This post follows one antibody Fv, a paired heavy and light variable domain, as it is modified against a bacterial protein: the gamma-glutamylcyclotransferase AIG2-like domain-containing protein from a Planctomycetaceae bacterium. The target sequence may be one domain of that protein.

Target: MESARALTTAEQLRQDAPMATPDQTCNPRTSPQGVFVYGTLQQGEERAGAWPRSPRSRQQATARGILFDLGPYPAMLPGNDLVGGEFCEITTLDMPATLQVLDHIEGYNQGDANLYERRVIACYLETGKTVSAYTYFLAQSDRTHALDKVAAGSDGIHRWRRGSLCRTTEQ
Starting Fv, heavy chain then light chain: VH: EVQLVESGGGLVQPGGSLRLSCAASGYTFRRDILNWVRQAPGKGLEWVGWIMVALDMPTYAADFKRRFTFSLDTSKSTAYLQMNSLRAEDTAVYYCAKLHYTRESTTMYLGVWGQGTLVTVSS VL: DIQLTQSPSSLSASVGDRVTITCSASQDIAMLLNWYQQKPGKAPKVLIYFASTLQSGVPSRFSGSGSGTDFTLTISSLQPEDFATYYCQQYNPNRWTFGQGTKVEIK

Backbone model:
Amino acid sequence: MESARALTTAEQLRQDAPMATPDQTCNPRTSPQGVFVYGTLQQGEERAGAWPRSPRSRQQATARGILFDLGPYPAMLPGNDLVGGEFCEITTLDMPATLQVLDHIEGYNQGDANLYERRVIACYLETGKTVSAYTYFLAQSDRTHALDKVAAGSDGIHRWRRGSLCRTTEQ
Amino acid sequence: EVQLVESGGGLVQPGGSLRLSCAASGYTFRRDILNWVRQAPGKGLEWVGWIMVALDMPTYAADFKRRFTFSLDTSKSTAYLQMNSLRAEDTAVYYCAKLHYTRESTTMYLGVWGQGTLVTVSS
Amino acid sequence: DIQLTQSPSSLSASVGDRVTITCSASQDIAMLLNWYQQKPGKAPKVLIYFASTLQSGVPSRFSGSGSGTDFTLTISSLQPEDFATYYCQQYNPNRWTFGQGTKVEIK
Repeated sequence: MESARALTTAEQLRQDAPMATPDQTCNPRTSPQGVFVYGTLQQGEERAGAWPRSPRSRQQATARGILFDLGPYPAMLPGNDLVGGEFCEITTLDMPATLQVLDHIEGYNQGDANLYERRVIACYLETGKTVSAYTYFLAQSDRTHALDKVAAGSDGIHRWRRGSLCRTTEQ
Repeated sequence: EVQLVESGGGLVQPGGSLRLSCAASGYTFRRDILNWVRQAPGKGLEWVGWIMVALDMPTYAADFKRRFTFSLDTSKSTAYLQMNSLRAEDTAVYYCAKLHYTRESTTMYLGVWGQGTLVTVSS
Repeated sequence: DIQLTQSPSSLSASVGDRVTITCSASQDIAMLLNWYQQKPGKAPKVLIYFASTLQSGVPSRFSGSGSGTDFTLTISSLQPEDFATYYCQQYNPNRWTFGQGTKVEIK
């Protein structure tokens, strides 16, 4: 169905369906058809080629959270800032293999304490459409107050990598 | 001027415990991701794990998760490796190492290493 | 976990020889591979990072190449000070591994 109902505002999204809450891994209403990435898995980043099957599509997107800079990696926690990244569309057939590989990369459910935890979140596409996506939040830590936040750019969106943000802003 | 100094190695019997220290100086310890690497005599390097200092958040290589614990004393710029239930195969020189990285995250390597401390587990 | 297999495990070569060491990864690691040199009784030090970038101060006779699963360290003209053990190392964000090492002996 190509005629996805256009979502004209964020208010209409809240009316249409329960979207992800803080503990969204238990919301089975619809299976997400993609993954939101905000770090090294984005197009043009060092791990962009790690996908077991290329996503059906990639497009710029935002999600609500608080973005932190850990040095070599970013991390996101629940929150209300707009975090910039990509929505990577994955078919239902490809999703199980995709999540297995991404869980390995992100250190989720590998038999050790999790580094990141996979959750479902609302993802706002540049088209104005809102979709559900899997994404990876930093696992709980008592030390989150000590983290360095990633500042918003001039567009109000928090994007990882200061140098990458500068190059992206110039283009 | 960046220095890392390990200490606390020695002789211990199987089943025993030992705590190693890694004293850091010459850089902002809070921003580090400090690594532990070991090398058994005549053998190769083995990554034990790392700790993100700001988060007090360890990640262990699978073989060490149950028996080894990382901890910190940030007031002394010191990391610790607690080793329990030691076995003969844990005999090794233990190094701590500072991560070098760039914000593009295409570059990550262990740039500054301590001199190592020898742990001998003898039955 | 990602296994790294180096070949050969050891080699002997003469000063001036071209030396090639390979590192094979059990799965695609893109360019996320470093090479370290370790001399007896010393801590390792990085020679090459991100598969092919030479660390500052490392002689230009060292070079790295490869991507994906197959990587190569080359010493174009072996010198006496290159007697050492060489390790490849991959840097997955969560679990790093080293190759088993390649010992290079002069002569």

Structures and outcomes here are all computed; no affinity has been measured in a laboratory. Residues are numbered sequentially along each chain, not by an antibody numbering scheme.

The modelled site mixes grease and charge. Target Leu70, Pro72, Tyr73, Leu115, Leu138 and Leu147 offer hydrophobic surface. Around them lie acidic residues (Glu46, Asp69, Asp112, Asp148) and basic ones (Arg47, Arg143). In the starting Fv, heavy Arg30 and Arg31 form salt bridges with target Asp148, and heavy Leu55 sits among target Leu70, Leu138 and Leu147. Heavy Tyr101 and Met108 cover the area around target Pro72, while the light chain reaches target Glu46, Arg47 and Gly107. Each mutant below is compared with the reference, meaning the best design so far.

Problem: The first mutant carries heavy M108E + light P93T, one substitution in CDR-H3 and one in CDR-L3. Could you give a best estimate of whether the pair strengthens, weakens or preserves binding to the target?

Solution: It roughly preserves binding, by this prediction, and the reference stays as it is. Heavy Met108 lies against target Pro72 and Tyr73; Glu108 keeps Tyr73 and adds a hydrogen bond to it. Light Pro93 touches target Arg47 and Tyr73, whereas Thr93 has only marginal contact with His104. The pose also shifts. Polar gains and hydrophobic losses may simply offset each other.

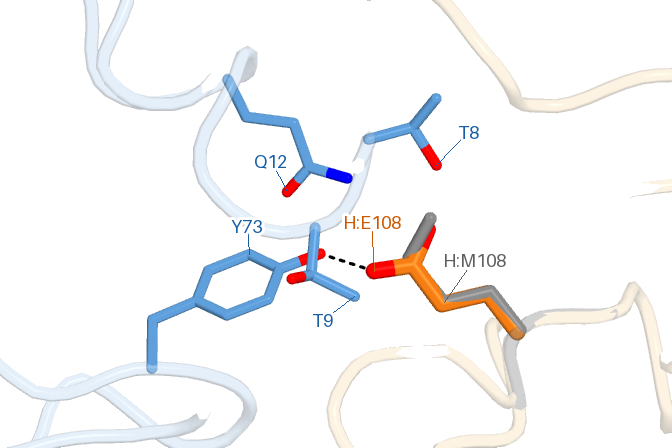
Heavy M108E, with the old side chain in gray, the new one in orange and target Thr8, Thr9, Gln12 and Tyr73 in blue; the old binder is laid onto the new pose. The close-ups each come from a single predicted structure, whose polar contacts are dashed; the description keeps to bonds found in a majority of the models.

Problem: The next mutant has a single substitution, heavy M57F, in CDR-H2. Should it be avoided?

Solution: No, it is predicted to improve binding, and Phe57 enters the reference. Met57 only grazes target Leu115, Ala139 and Ser141. Phe57 settles against target Ala113, Asn114 and Leu115, while heavy Met108 loses its contact with Pro72 as the pose shifts. The likely reason for the gain is that a large aromatic side chain covers this patch better than methionine does.

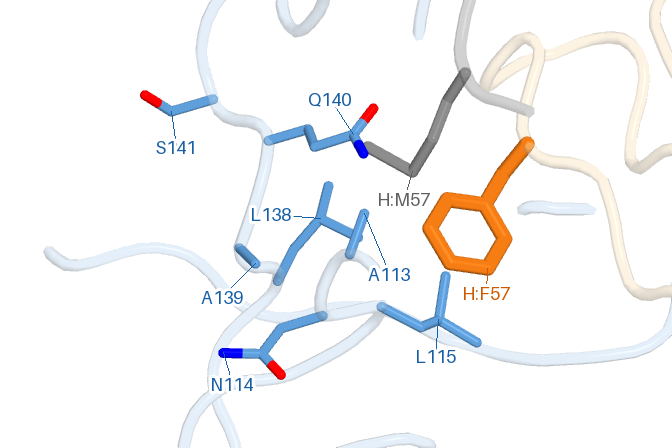
Heavy M57F beside target Ala113, Asn114, Leu115, Leu138, Ala139, Gln140 and Ser141.

Problem: Suppose someone swapped in heavy A54E + D56E + T102Y together with light Y91E. These fall in CDR-H2, CDR-H3 and CDR-L3. Would that be an upgrade for binding?

Solution: No, the prediction is a large downgrade, and none of the four is kept. In the reference, the backbone of heavy Ala54 hydrogen-bonds to target Arg143, heavy Asp56 lies against the same arginine, and the backbone of light Tyr91 bonds to target Arg47. Heavy Thr102 has little contact. The mutant's placement on the target is too uncertain to read new contacts from, so the model can't say which substitution does the damage.

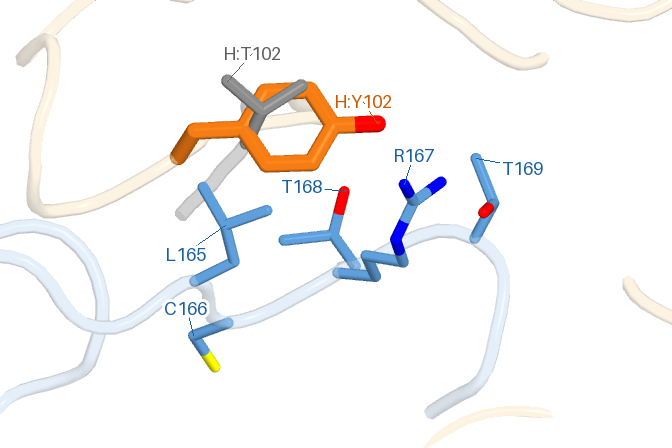
Heavy T102Y, with target Leu165, Cys166, Arg167, Thr168 and Thr169.

Problem: Heavy M108F + light L32M alters CDR-H3 and CDR-L1. Would the pair be a gain or a loss for binding to the target?

Solution: Neither one; predicted binding is about the same, and the reference is unchanged. Heavy Met108 touches target Tyr73 and Arg162, while Phe108 touches Glu46, Pro72 and Tyr73. Light Leu32 rests on target Glu46, and Met32 adds Arg47. Both positions swap one hydrophobic side chain for another, which may be why little changes. The extra contacts bring no clear benefit.

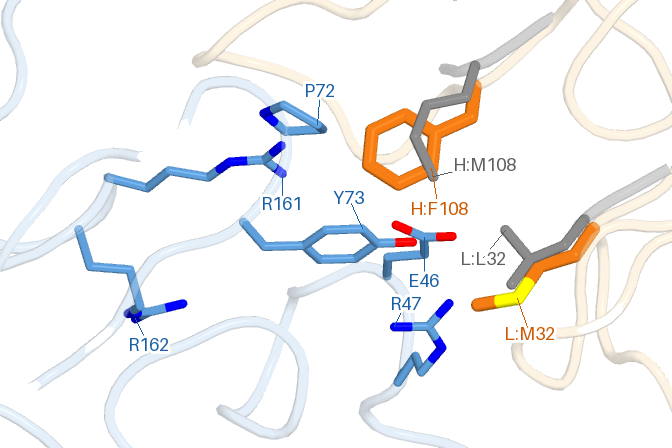
Heavy M108F and light L32M near target Glu46, Arg47, Pro72, Tyr73, Arg161 and Arg162.

Problem: What happens to affinity for the target when light A30V + N92L, in CDR-L1 and CDR-L3, is introduced into the binder?

Solution: Predicted affinity rises, and both substitutions join the reference. Light Ala30 has no steady contact, but Val30 reaches target Gly49 and Ala50. Light Asn92 only brushes target Arg47; Leu92 lies against Arg47 and Ile105, and its backbone hydrogen-bonds to Arg47. The pose shifts too, bringing light Ile2 to target His104 and light Phe50 to Glu46. Added hydrophobic bulk probably helps, though the two changes aren't tested apart.

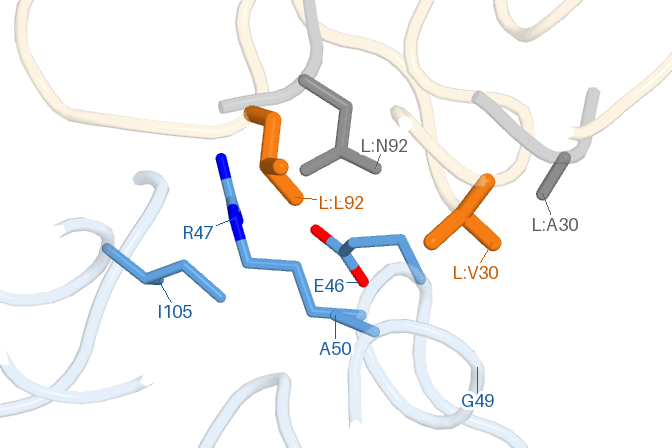
Light N92L and A30V, with target Glu46, Arg47, Gly49, Ala50 and Ile105.

Problem: Light L32P is a lone substitution in CDR-L1. Is it harmful or helpful to the complex with the target?

Solution: Harmful, the model predicts, so Leu32 stays. Leu32 rests on target Arg47, and Pro32 makes no steady contact at all. The losses spread as the pose shifts: light Ile2 leaves His104, light Phe50 leaves Glu46, and the backbone of light Tyr91 gives up its hydrogen bond to Arg47. Proline is smaller than leucine and restricts the backbone, so it may disturb the loop as well as remove a contact.

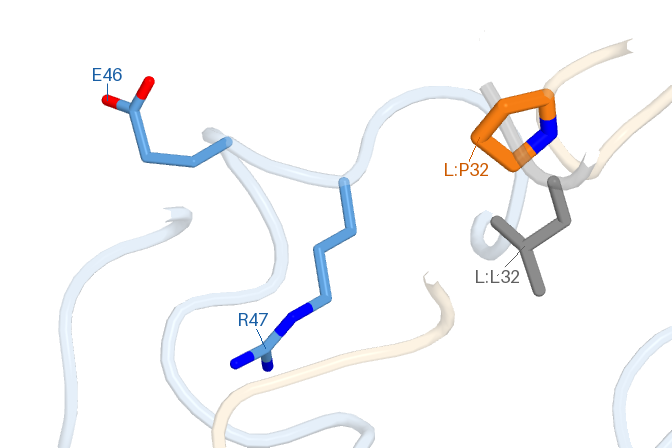
Light L32P near target Glu46 and Arg47.

Problem: Four substitutions arrive together: heavy R31Q + L55E + F57L, in CDR-H1 and CDR-H2, and light N94T in CDR-L3. Do they strengthen, weaken or preserve binding to the target?

Solution: They weaken it greatly, by the computed estimate, and the reference is kept. It has heavy Arg31 in a salt bridge with target Asp148, heavy Leu55 against Leu138 and Leu147, and heavy Phe57 against Ala113, Asn114 and Leu115. Light Asn94 has only slight contacts. The mutant's pose is too uncertain to show what replaces them. A charged glutamate in a greasy pocket is a plausible culprit, but the bundle doesn't isolate it.

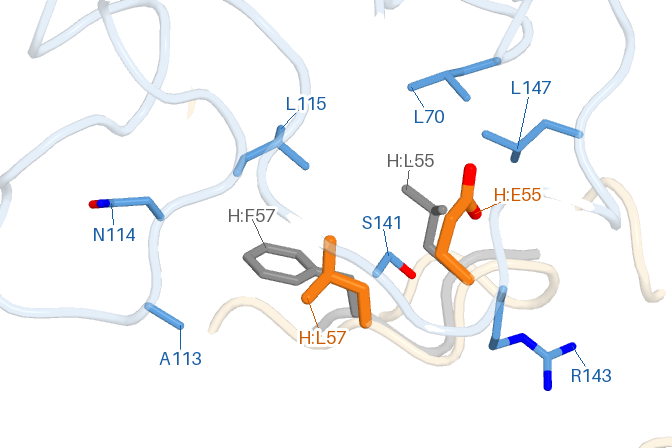
Heavy L55E and F57L, with the mutant laid onto the earlier design's pose and target Leu70, Ala113, Asn114, Leu115, Ser141, Arg143 and Leu147 drawn.

Problem: Should heavy L55G + D56Y + S105T with light L92Y be avoided? The changes fall in CDR-H2, CDR-H3 and CDR-L3.

Solution: Yes, predicted binding drops sharply, and all four are dropped. Heavy Leu55 loses its hold on target Leu138 and Leu147, with Gly55 making only faint contacts. Heavy Tyr56 does gain contact with Arg143, and position 105 stays marginal. Light Leu92 touches Arg47 and Ile105, but Tyr92 keeps only Ile105 and loses the backbone hydrogen bond to Arg47. Glycine has no side chain to fill the leucine's place, which probably contributes.

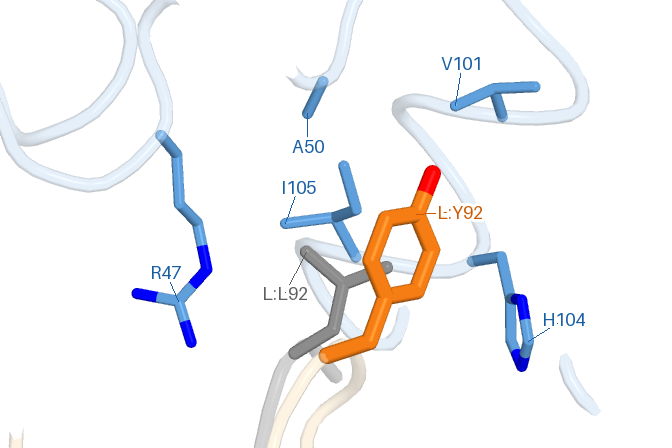
Light L92Y, with target Arg47, Ala50, Val101, His104 and Ile105.

Problem: Suppose someone swapped in heavy Y101W + S105D, both in CDR-H3. Would that be an upgrade for binding?

Solution: Yes, an upgrade by prediction, and both become part of the reference. Heavy Tyr101 lies on target Gly71 and Pro72; Trp101 keeps both and adds Glu170. Position 105 has only marginal contact before and after. Heavy Leu99 loses Pro72 and heavy Thr106 loses Glu46, so the gain isn't free. Tryptophan's larger surface may account for it, but Asp105 can't be ruled out as a contributor.

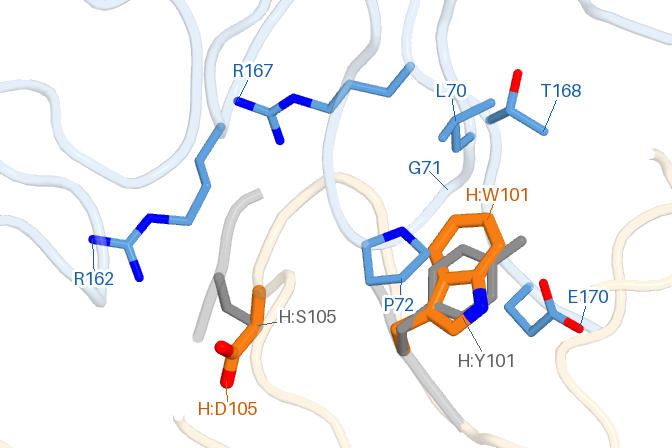
Heavy Y101W and S105D near target Leu70, Gly71, Pro72, Arg162, Arg167, Thr168 and Glu170.

Problem: Heavy R31A + I33V trims two side chains in CDR-H1. Would it be a gain or a loss for binding to the target?

Solution: A loss, and a large one in the model, so Arg31 and Ile33 remain. Arg31 makes a salt bridge with target Asp148, which uncharged Ala31 cannot form. Ile33 rests on target Pro72, while the smaller Val33 hardly meets it. Some neighbours pick up contacts, including heavy Trp50 with Tyr73, but these don't rescue the prediction. Losing the charge pair is the likelier main cause, though the two substitutions come together.

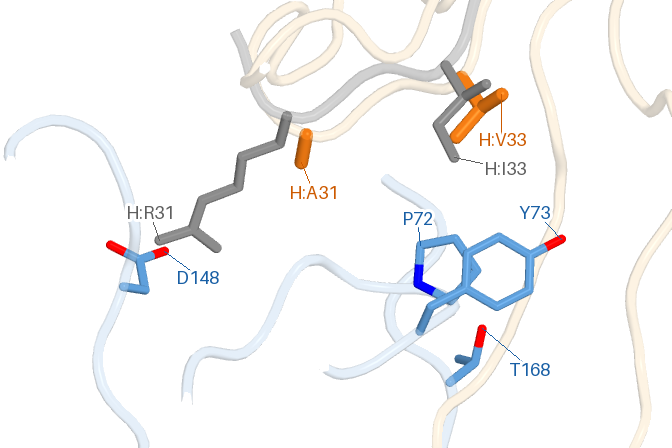
Heavy R31A and I33V, with target Pro72, Tyr73, Asp148 and Thr168.

Problem: What happens to affinity for the target when heavy A54R + M108E and light P93T + N94K are introduced? They sit in CDR-H2, CDR-H3 and CDR-L3.

Solution: Affinity is predicted to rise, and all four are carried forward. Heavy Arg54 forms a salt bridge with target Asp148, hydrogen-bonds to the backbone of Asp69, and lies against Ala146 and Leu147. Heavy Glu108 pairs with Arg47, though Glu46 brings a like charge close. Light Thr93 keeps His104 and adds Ile105. Light Lys94 touches Tyr73 and Leu115 and bonds to the backbone of Ile105, despite nearby Arg47. New charge pairing probably helps; the shares are unknown.

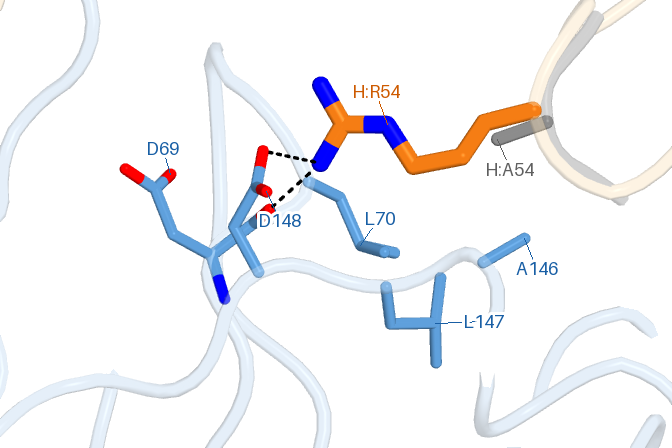
Heavy A54R, with target Asp69, Leu70, Ala146, Leu147 and Asp148.

Problem: Heavy W101Y + light K94L restores tyrosine in CDR-H3 and places leucine in CDR-L3. Is the pair harmful or helpful to the complex with the target?

Solution: Neither; it is predicted to be roughly neutral, and the reference keeps Trp101 and Lys94. Heavy Tyr101 holds target Gly71 and Pro72 but loses Glu170. Light Leu94 gives up the hydrogen bond to Ile105's backbone and the contact with Tyr73, keeps Leu115 and gains Gly107. It also escapes the like charge of Arg47, which may offset part of the loss.

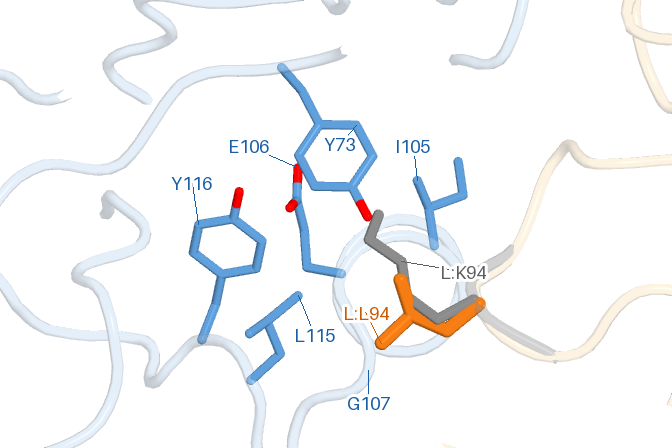
Light K94L among target Tyr73, Ile105, Glu106, Gly107, Leu115 and Tyr116.

Problem: Heavy H100Y is a single substitution in CDR-H3. What is the best estimate: does it strengthen, weaken or preserve binding to the target?

Solution: It preserves binding, as far as the model can tell, and His100 stays in the reference. His100 has no steady target contact, and Tyr100 gains only a faint one with Gln171. Heavy Glu108 loses its salt bridge with target Arg47, yet the predicted outcome hardly moves. Position 100 seems to lie at the margin of the interface, where a bigger aromatic finds little to hold.

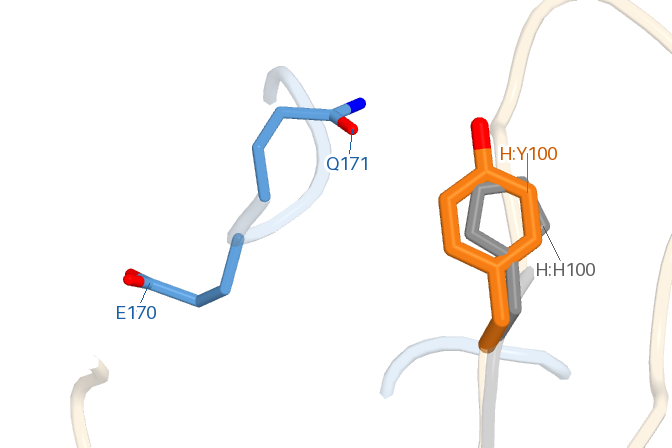
Heavy H100Y near target Glu170 and Gln171.

Problem: Should heavy R103I with light F50R + L92W + K94M be avoided? These fall in CDR-H3, CDR-L2 and CDR-L3.

Solution: Yes, binding is predicted to fall far, and none is kept. Heavy Ile103 trades target Trp160 for Arg162 and Gly163. Light Phe50 rests on Glu46, but Arg50 finds no steady contact. Light Trp92 reaches Ala50 and Ile105 while losing both the contact and the backbone hydrogen bond with Arg47. Light Met94 finds Glu106, Leu115 and Tyr116. The lost hold on Arg47 may matter, but four changes at once hide the main cause.

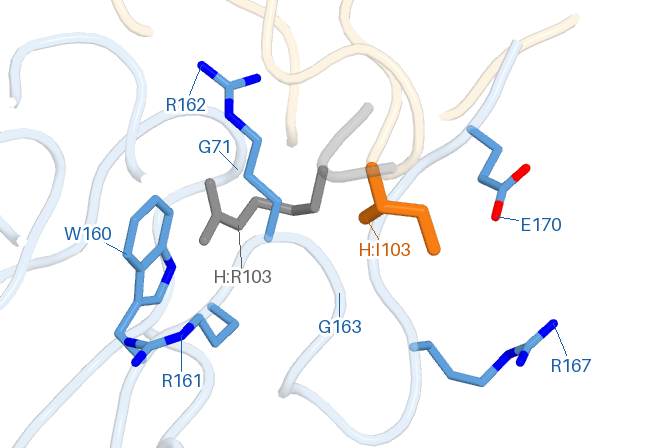
Heavy R103I, with target Gly71, Trp160, Arg161, Arg162, Gly163, Arg167 and Glu170.

Problem: Suppose someone swapped in heavy R54N + F57H, both in CDR-H2. Would that be an upgrade for binding?

Solution: No, more of a wash in the prediction, and the reference keeps Arg54 and Phe57. Asn54 loses the salt bridge with target Asp148, the bond to Asp69's backbone and the contacts with Ala146 and Leu147. Its own backbone hydrogen-bonds to Arg143 instead. His57 keeps Ala113 and Leu115 but not Asn114, and the backbone of heavy Leu55 gains a bond to Gln140. These new bonds may compensate for what is lost.

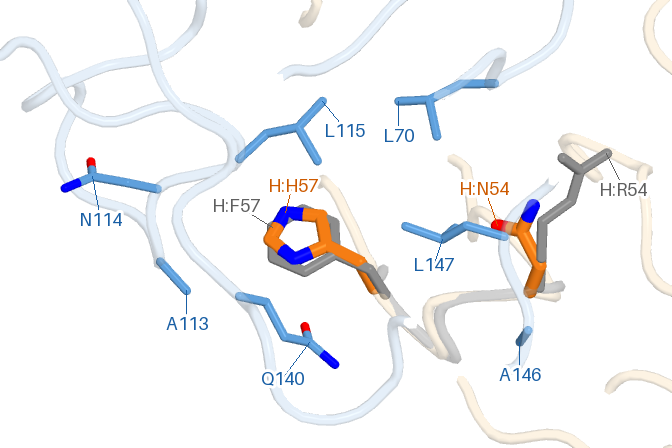
Heavy R54N and F57H, with target Leu70, Ala113, Asn114, Leu115, Gln140, Ala146 and Leu147.

Problem: Heavy R54V + L55T + F57Y changes three CDR-H2 residues, and light Y91F changes one in CDR-L3. Would the set be a gain or a loss for binding to the target?

Solution: A loss, the model predicts, and the reference stands. Heavy Val54 keeps target Ala146 and Leu147 but not the polar links to Asp69 and Asp148. Heavy Thr55 has only weak contacts where Leu55 lies against Leu138, Arg143 and Leu147. Heavy Tyr57 keeps Phe57's contacts and adds hydrogen bonds to the backbone of Ala113 and Leu115. Light Phe91 keeps the backbone bond to Arg47. The smaller, more polar Thr55 is a reasonable suspect, but not a proven one.

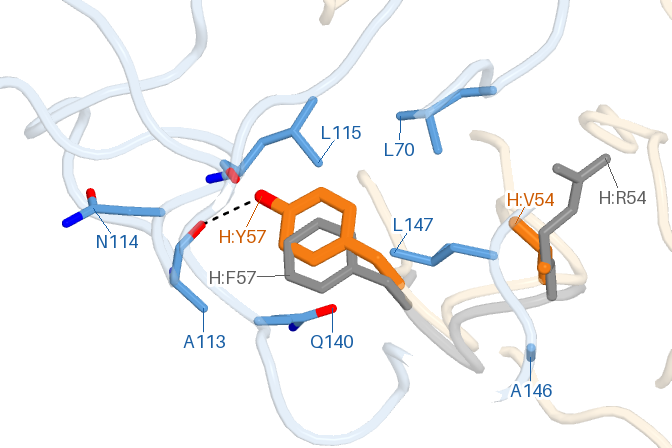
Heavy R54V and F57Y, with target Leu70, Ala113, Asn114, Leu115, Gln140, Ala146 and Leu147.

That closes the series. The best design is the reference set by heavy A54R + M108E with light P93T + N94K, built on the earlier gains, and it is predicted to bind far better than the starting Fv.

Final Fv, heavy chain then light chain: VH: EVQLVESGGGLVQPGGSLRLSCAASGYTFRRDILNWVRQAPGKGLEWVGWIMVRLDFPTYAADFKRRFTFSLDTSKSTAYLQMNSLRAEDTAVYYCAKLHWTREDTTEYLGVWGQGTLVTVSS VL: DIQLTQSPSSLSASVGDRVTITCSASQDIVMLLNWYQQKPGKAPKVLIYFASTLQSGVPSRFSGSGSGTDFTLTISSLQPEDFATYYCQQYLTKRWTFGQGTKVEIK

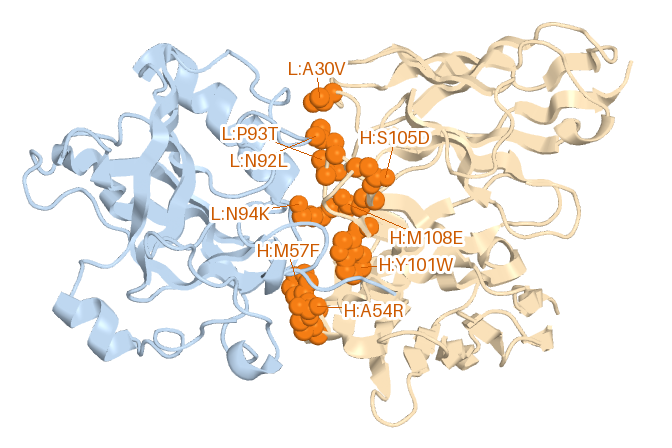
The whole final complex, with the target in pale blue, the binder in pale orange and the side chains that differ from the start as orange spheres.

What does this target want from a binder? The predictions favor a hydrophobic core with charges matched around it. At heavy 57, an aromatic side chain suits the patch at target Ala113, Asn114 and Leu115; phenylalanine is the clearest case, since it gains on its own. Heavy 55 favors leucine among target Leu138 and Leu147: glutamate, glycine and threonine all appear in losing mutants, though always with other changes.

Near target Asp148, positive charge looks useful. Heavy Arg31 is worth keeping, as both mutants that replace it fall far, again in company. Arg54 arrives with a gain, but the neutral R54N + F57H mutant suggests it isn't indispensable.

On the light chain, residue 32 wants a flexible hydrophobic side chain, leucine or methionine, and proline is best avoided. Leucine at 92 suits target Arg47 and Ile105, while the bulkier tyrosine and tryptophan both appear in large losses. Valine at 30 is a sensible companion, though its own share is untested.

Other positions look more forgiving. Heavy 108 accepts methionine, phenylalanine or glutamate in at least some backgrounds. Tryptophan at heavy 101 and lysine at light 94 come with gains, yet replacing both together costs little. The predictions favor protecting the greasy contacts first, then adding charge where an opposite partner is in reach, and avoiding bundles that disturb several anchors at once.